# Side-chain replacements in a minibinder against a mosquito DUF4806 protein

The target was a DUF4806 domain-containing protein from *Aedes albopictus*.

Target sequence: MGDHRNIPTHIRRLFSDRSLENYTYHGVNNPQYPRKAMKDYDIFTNCLLVAWEDDGITADELRMSLIKATQKAKQHLSSARYYKRYREQLLEKRKASWKSKKFISE

Starting binder: MLEKFKSFMEKLEKAGDDGLESELSQYSILAELFKDEKNKKDILEFIKLFVKSFQEKAKDESQEEQYYNLFSKVFKDYAKRNGLDFSIEEFLNQ

The two are predicted to dock like this:
Amino acid sequence: MGDHRNIPTHIRRLFSDRSLENYTYHGVNNPQYPRKAMKDYDIFTNCLLVAWEDDGITADELRMSLIKATQKAKQHLSSARYYKRYREQLLEKRKASWKSKKFISE
Amino acid sequence: MLEKFKSFMEKLEKAGDDGLESELSQYSILAELFKDEKNKKDILEFIKLFVKSFQEKAKDESQEEQYYNLFSKVFKDYAKRNGLDFSIEEFLNQ
Repeated sequence: MGDHRNIPTHIRRLFSDRSLENYTYHGVNNPQYPRKAMKDYDIFTNCLLVAWEDDGITADELRMSLIKATQKAKQHLSSARYYKRYREQLLEKRKASWKSKKFISE
Repeated sequence: MLEKFKSFMEKLEKAGDDGLESELSQYSILAELFKDEKNKKDILEFIKLFVKSFQEKAKDESQEEQYYNLFSKVFKDYAKRNGLDFSIEEFLNQ
């Protein structure tokens, strides 16, 4: 059984979602939400391949793993921000409702 | 060596993204690599990612050693591609 050793998991095990948040593999040239391209840096594309050569990863597999890892990091951070805002909005609604009930009963 | 590596990581954390170039230029092999602007961009981007990841995820010595080994392998290969010989022990004892 060939074993990538769960390289997408390896990348996110070692590199935090916050460290990956400003990257995609190919980059994004959107001025409002730019993403640096990992493919433009030999240290990400060549030296990581050598560092993980004992795991038997190919260059194509590393490329796909980096794409996936940056996508998952972005998805995880977006979800965390969404649920944080949702909880804050719910708390504010409870505060407003509690104030309204107190005002009415006084 | 692990304690020296952890001290190095703390220095980089305190320097912040804007202070990394100055801090790293104190190491002779990195100063040599930085003469090529492409190398400087590569190394600075990797180290920004690496330091933040070490900060957030290295919780014990086993994990810290994984980061130490990754740093050693990455920079050994990067230096080799530039005709230089990197040793993490010589680097950290500098």

Every structure and outcome below reflects a computer model's assessment of the interface, and none was measured in a laboratory.

## Helices 4 and 5 of the binder

The first mutant, Lys38→Asp in helix 4, was far inferior by the score to the starting design. Lys38 had formed a salt bridge with target Asp42, whereas the mutant could not be placed reliably on the target. An acid facing another acid probably turned attraction into repulsion. The starting design remained the current lead.

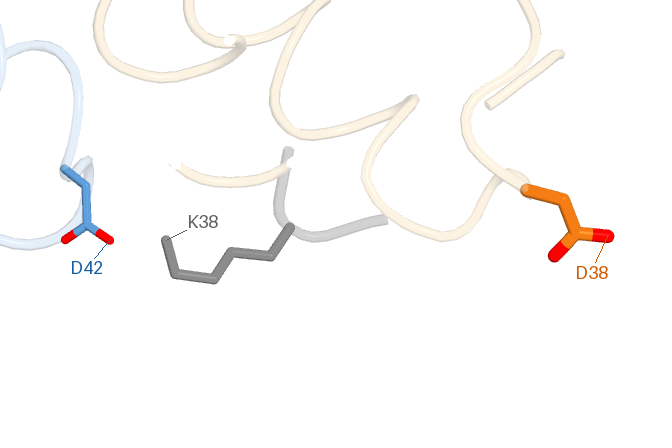
Lys38→Asp near target Asp42, laid onto the earlier design's pose, with the old side chain gray, the new one orange and the target blue. In every panel, a dashed line is a polar contact in that particular model; only those that persist from model to model count as bonds in the text.

With Glu56→Gln/Tyr67→Ala, predicted binding was weaker. Gln56 kept the hydrogen bond to target Ser16 but no longer lay against Arg18. In helix 5, Tyr67 had packed against target Leu14 and hydrogen-bonded to its backbone, while the small alanine hardly reached it. Binder Lys52 and Lys57 also lost some packing, although Leu70 gained contact with target Leu48. Either replacement could have been responsible, and neither was kept.

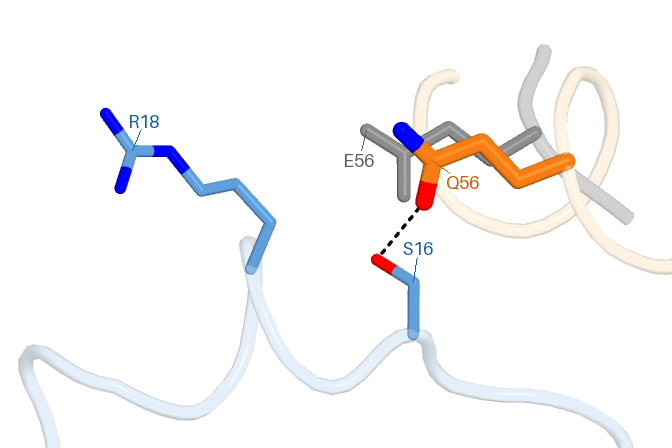
Glu56→Gln with target Ser16 and Arg18.

Ser53→Arg was predicted to weaken binding greatly and was discarded. This helix 4 serine had rested against target Phe15 while hydrogen-bonding to Ser19 and the backbone of Ser16. The mutant had no dependable binding position, perhaps because the long, charged arginine could not fit a site suited to a small hydroxyl group.

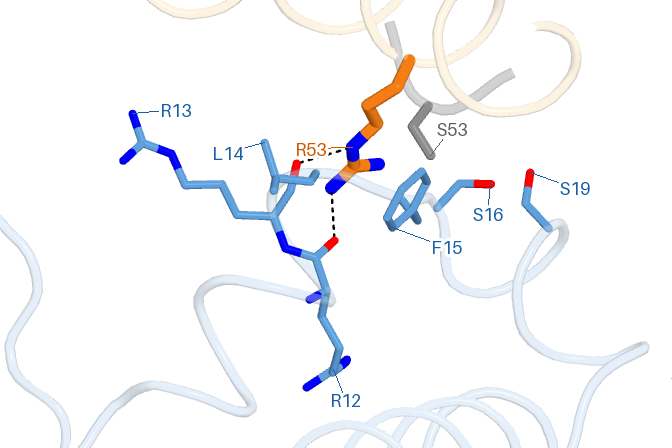
Ser53→Arg with target Arg12 through Ser16 and Ser19.

After Phe46→Trp/Phe50→Leu, both in helix 4, the modelled interface deteriorated severely. Phe46 had made hydrophobic contact with target Ile43 and Phe44, while Phe50 only grazed target Phe15. Tryptophan may have been too bulky, or leucine may have disturbed the binder's own packing. No convincing complex emerged, and the pair was dropped.

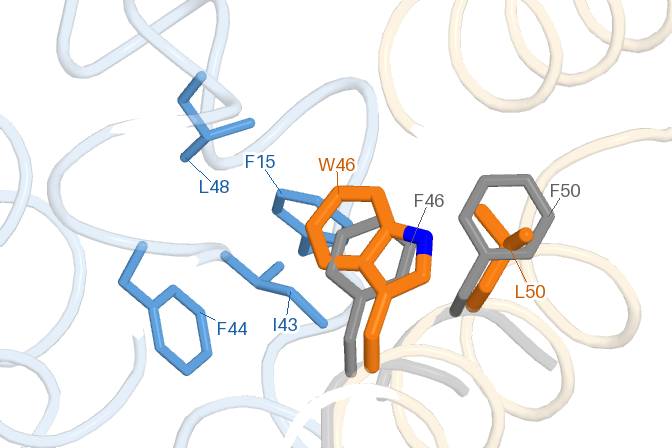
Phe46→Trp/Phe50→Leu with target Phe15, Ile43, Phe44 and Leu48.

The helix 5 mutant Phe75→Trp was inferior by the score and was not retained. Both rings touched target Ile43, but helix 4 suffered: binder Asp42 lost its backbone hydrogen bond to target Asp42 and its contact with Ile43, and binder Leu49 parted from target Tyr23. The larger ring may have nudged the neighbouring helix.

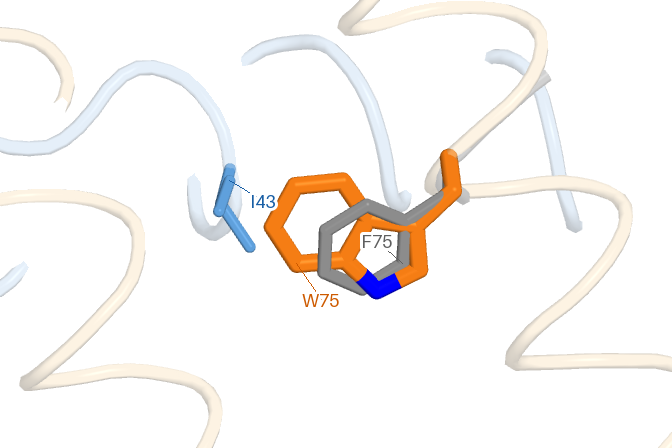
Phe75→Trp with target Ile43.

For Glu56→Tyr/Arg81→Thr, predicted binding was much weaker. Glu56 had engaged target Ser16 and Arg18, and Arg81 in helix 5 had leaned on target Asn46. The mutant exchanged an acid for an aromatic ring and shortened a long basic side chain, but its placement was too uncertain to interpret and the effects could not be separated. The current lead stood.

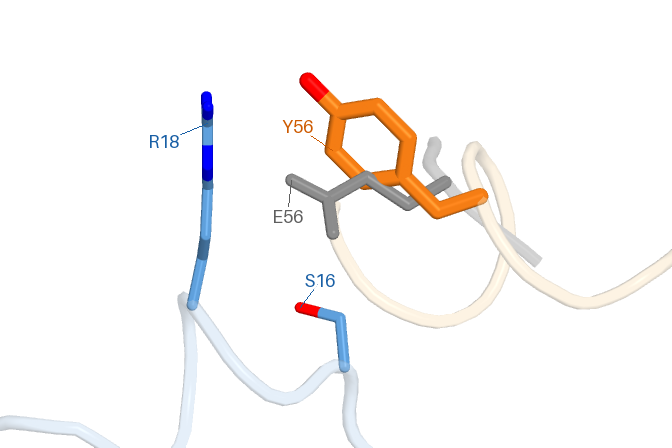
Glu56→Tyr with target Ser16 and Arg18.

## Around target Lys36 and Tyr41

Glu45→Asp was predicted to strengthen binding, and this mutant became the current lead. The shorter helix 4 acid kept the salt bridge to target Lys36 and hydrogen-bonded to Tyr41 instead of Tyr23. Binder Lys41 gained a hydrogen bond to target Tyr41, as did binder Lys38 to the backbone of target Asp40, although binder Asp42 lost contact with target Ile43. Binder Lys48 also no longer sat near the like-charged target Lys36. Removing a methylene group apparently let the surrounding polar network settle more favorably.

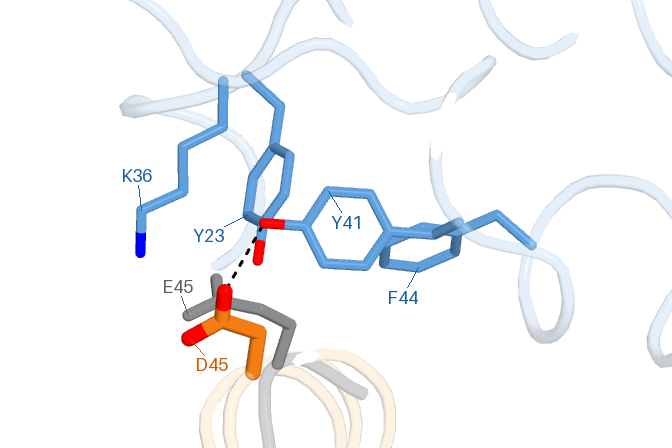
Glu45→Asp with target Tyr23, Lys36, Tyr41 and Phe44.

With Asp42→Glu, one helical turn away on the binder, the modelled interface improved, and the replacement was carried forward. Glu42 preserved the contact with target Tyr41 and the hydrogen bond to the backbone of target Asp42. It also packed against that aspartate and bonded to the backbone of target Ile43. The extra reach seemed to outweigh both the persisting proximity of like charges and the loss of binder Lys38's bond to target Asp40.

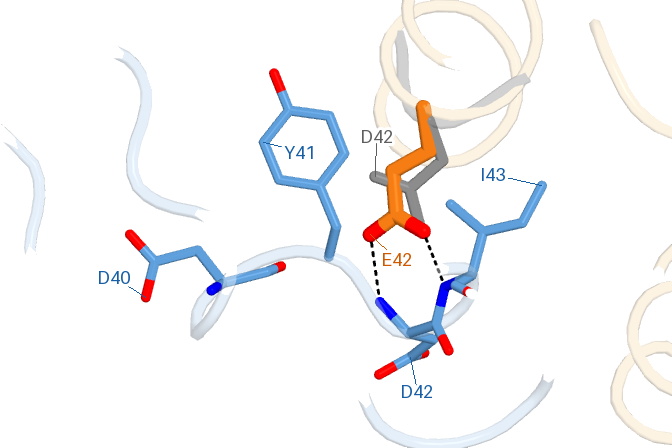
Binder Asp42→Glu with target Asp40, Tyr41, Asp42 and Ile43.

## Target Arg12 to Ser19 and the Cys47 patch

The mutant Lys52→Leu/Lys57→Met was superior by the score and became the current lead. In helix 4, Leu52 lay against target Arg18 and Ser19, as lysine had. Met57 still touched target Arg13 and Ser16 but gave up Leu14, Phe15 and a hydrogen bond to the Arg12 backbone. Meanwhile, binder Glu56 gained a salt bridge with target Arg18. Removing positive charge beside this arginine-rich stretch plausibly helped, though neither replacement could be credited alone.

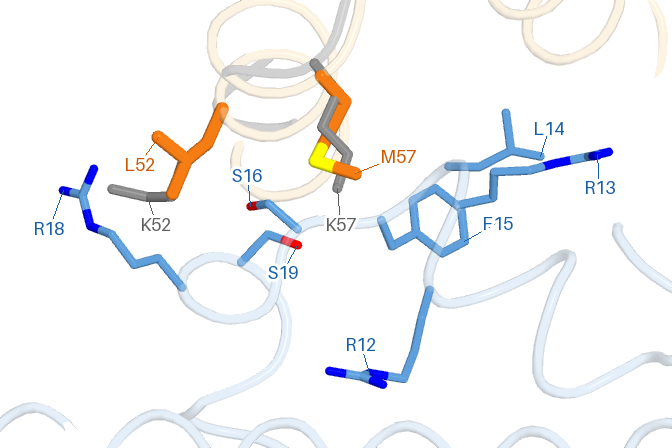
Lys52→Leu/Lys57→Met with target Arg12 through Ser16, Arg18 and Ser19.

Asp77→Glu in helix 5 left predicted binding about the same and was not adopted. Either acid rested on target Cys47 and Val50, so added length offered nothing evident. The salt bridge from binder Lys38 to target Asp42 disappeared, suggesting that it was not itself essential.

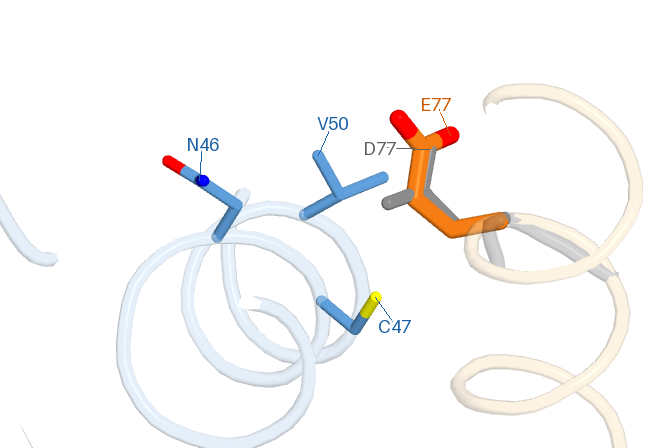
Asp77→Glu with target Asn46, Cys47 and Val50.

Gln26→Thr/Tyr78→Phe made the modelled interface deteriorate sharply, and the pair was set aside. Gln26 in helix 2 had no consistent contact with the target, while Tyr78 in helix 5 had covered target Ile43 and Cys47. The mutant found no well-defined position. The tyrosine hydroxyl may have mattered, or the branched threonine may have disturbed the fold, but the contacts did not settle the question.

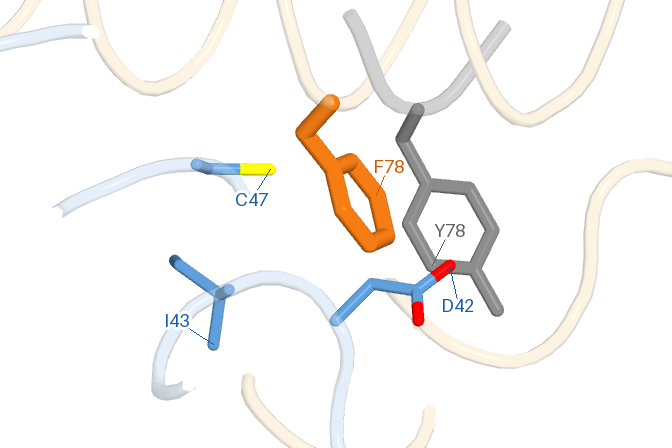
Tyr78→Phe with target Asp42, Ile43 and Cys47.

Gln66→Phe in helix 5 was predicted to weaken binding and was rejected. Glutamine had only brushed target Leu14, whereas the ring packed against it. Binder Ser53 and Tyr67 gained hydrogen bonds to the target backbone, Leu70 shifted from target Phe15 to Leu14, and binder Asp45 lost its packing against target Lys36. This mixture of gains and losses did not clearly explain the result.

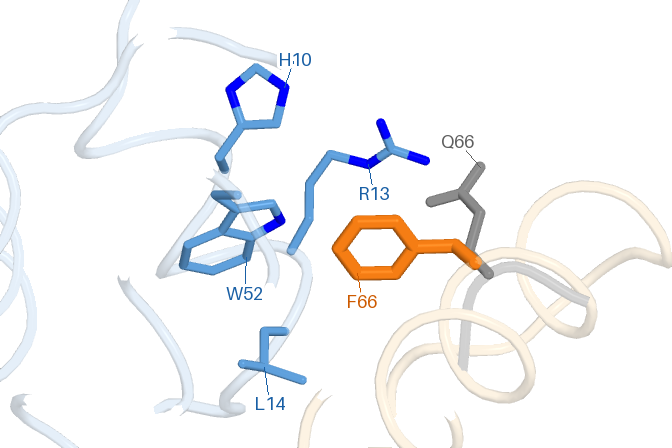
Gln66→Phe with target His10, Arg13, Leu14 and Trp52.

Leu49→Met was roughly level with the current lead by the score, so leucine stayed. From the middle of helix 4, both side chains contacted target Phe15, Ser19, Tyr23 and Phe44. Binder Met57 gained packing against target Phe15, while binder Asp45 lost it against target Lys36. This largely aromatic patch appeared to accept either medium-sized hydrophobic residue.

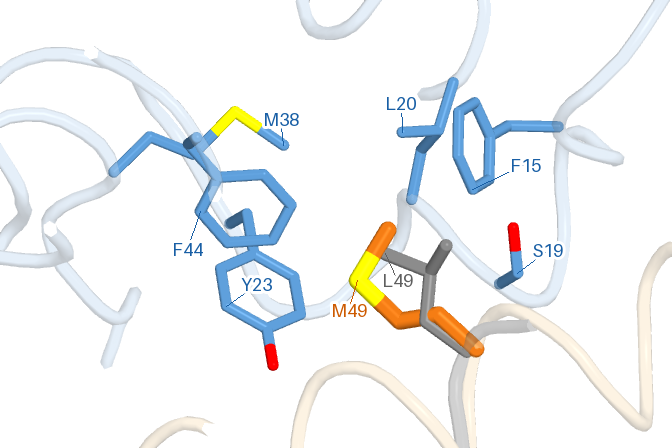
Leu49→Met with target Phe15, Ser19, Leu20, Tyr23, Met38 and Phe44.

With Glu56→His, predicted binding was far weaker, and glutamate was retained. It had hydrogen-bonded to target Ser16 and paired with Arg18, whereas the histidine mutant yielded no trustworthy complex. A mostly neutral ring would not reproduce that salt bridge. A preference for an acid here also fitted the earlier glutamine and tyrosine mutants, although each carried another replacement.

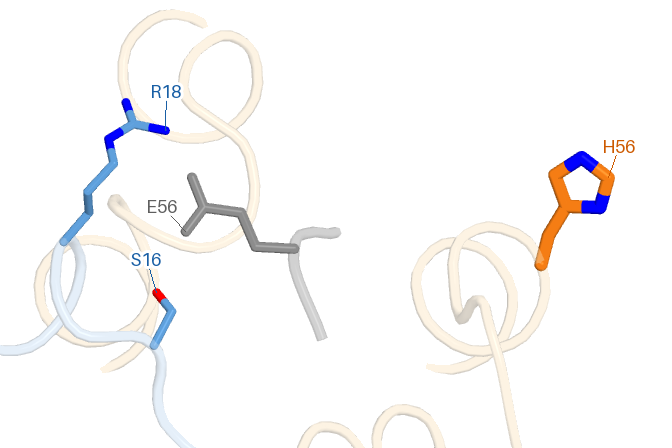
Glu56→His, laid onto the earlier design's pose, with target Ser16 and Arg18.

## Polar positions across the binding face

After Asp77→Thr, the modelled interface was of similar quality, and the current lead was kept. Threonine touched target Cys47 and Val50 just as both acids had, so charge seemed unimportant here. Target Asp42 switched its salt bridge from binder Lys38 to Arg81, and binder Val74 lost contact with target Cys47.

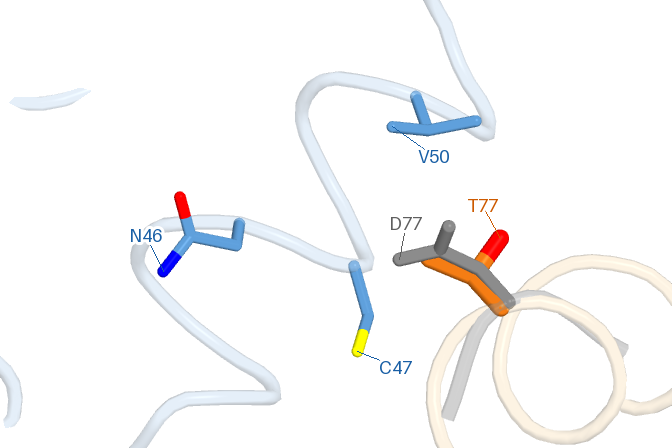
Asp77→Thr with target Asn46, Cys47 and Val50.

Lys41→Arg in helix 4 made no appreciable difference to predicted binding and was not carried forward. Arginine preserved the hydrogen bond to target Tyr41 and added packing against it. Either basic side chain apparently served as a donor.

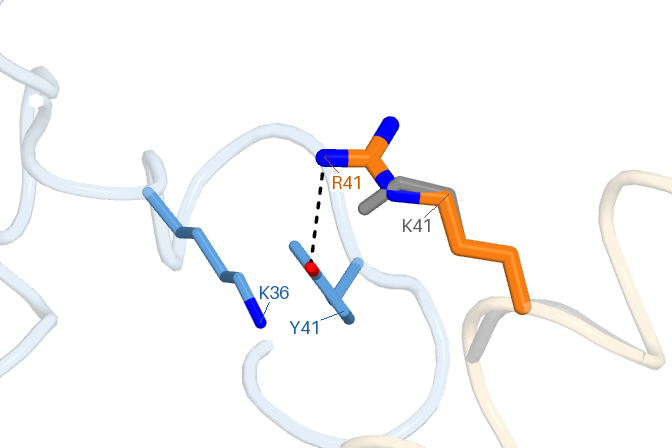
Binder Lys41→Arg with target Lys36 and Tyr41.

Ser53→Asp was far inferior by the score and was discarded. Serine had nestled among target Phe15, Ser16 and Ser19, but the mutant could not be positioned with any certainty. A carboxylate is costly to bury and cannot donate a hydrogen bond. Together with the arginine result, this suggested a need for a small, neutral side chain.

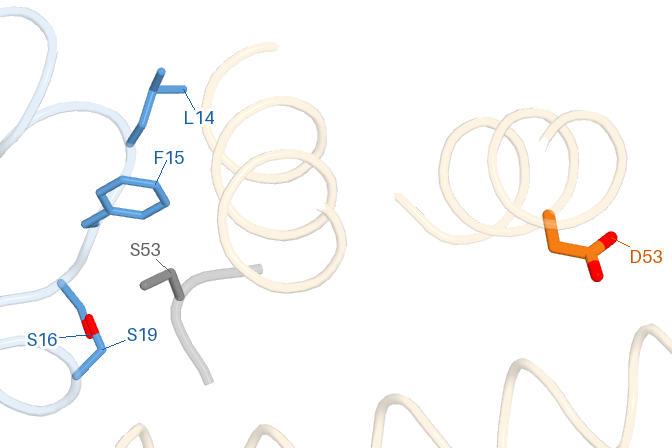
Ser53→Asp, laid onto the earlier design's pose, with target Leu14, Phe15, Ser16 and Ser19.

## The whole interface

The best design carried Asp42→Glu/Glu45→Asp/Lys52→Leu/Lys57→Met, all in helix 4. It was far superior to the starting design by the score, and its interface was predicted with confidence.

Final binder: MLEKFKSFMEKLEKAGDDGLESELSQYSILAELFKDEKNKKEILDFIKLFVLSFQEMAKDESQEEQYYNLFSKVFKDYAKRNGLDFSIEEFLNQ

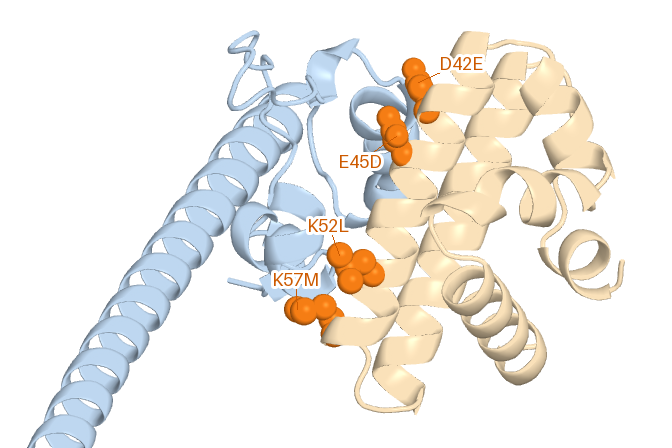
The final complex, with the target pale blue, the binder pale orange and side chains that differ from the start as orange spheres.

The predictions favored a hydrophobic centre with closely fitted polar residues on either side. Binder Phe46 and leucine or methionine at 49 together covered target Phe15, Tyr23, Ile43 and Phe44, supported by Tyr67, Leu70, Val74 and Tyr78 from helix 5. On one side, length mattered: binder Glu42 reached the target backbone, while the shorter Asp45 engaged target Lys36 and Tyr41. On the other, the favored combination was a small Ser53, an acidic Glu56 facing target Arg18, and uncharged residues at binder positions 52 and 57. Binder positions 41 and 77 tolerated the replacements tried.

The predictions argued against giving the binder an acid at 38, either charge at 53, histidine at 56, or bulkier aromatic side chains at 66 and 75. They also favored retaining binder Phe46, Tyr67, Tyr78 and Arg81, though less certainly, because each was changed only alongside another residue.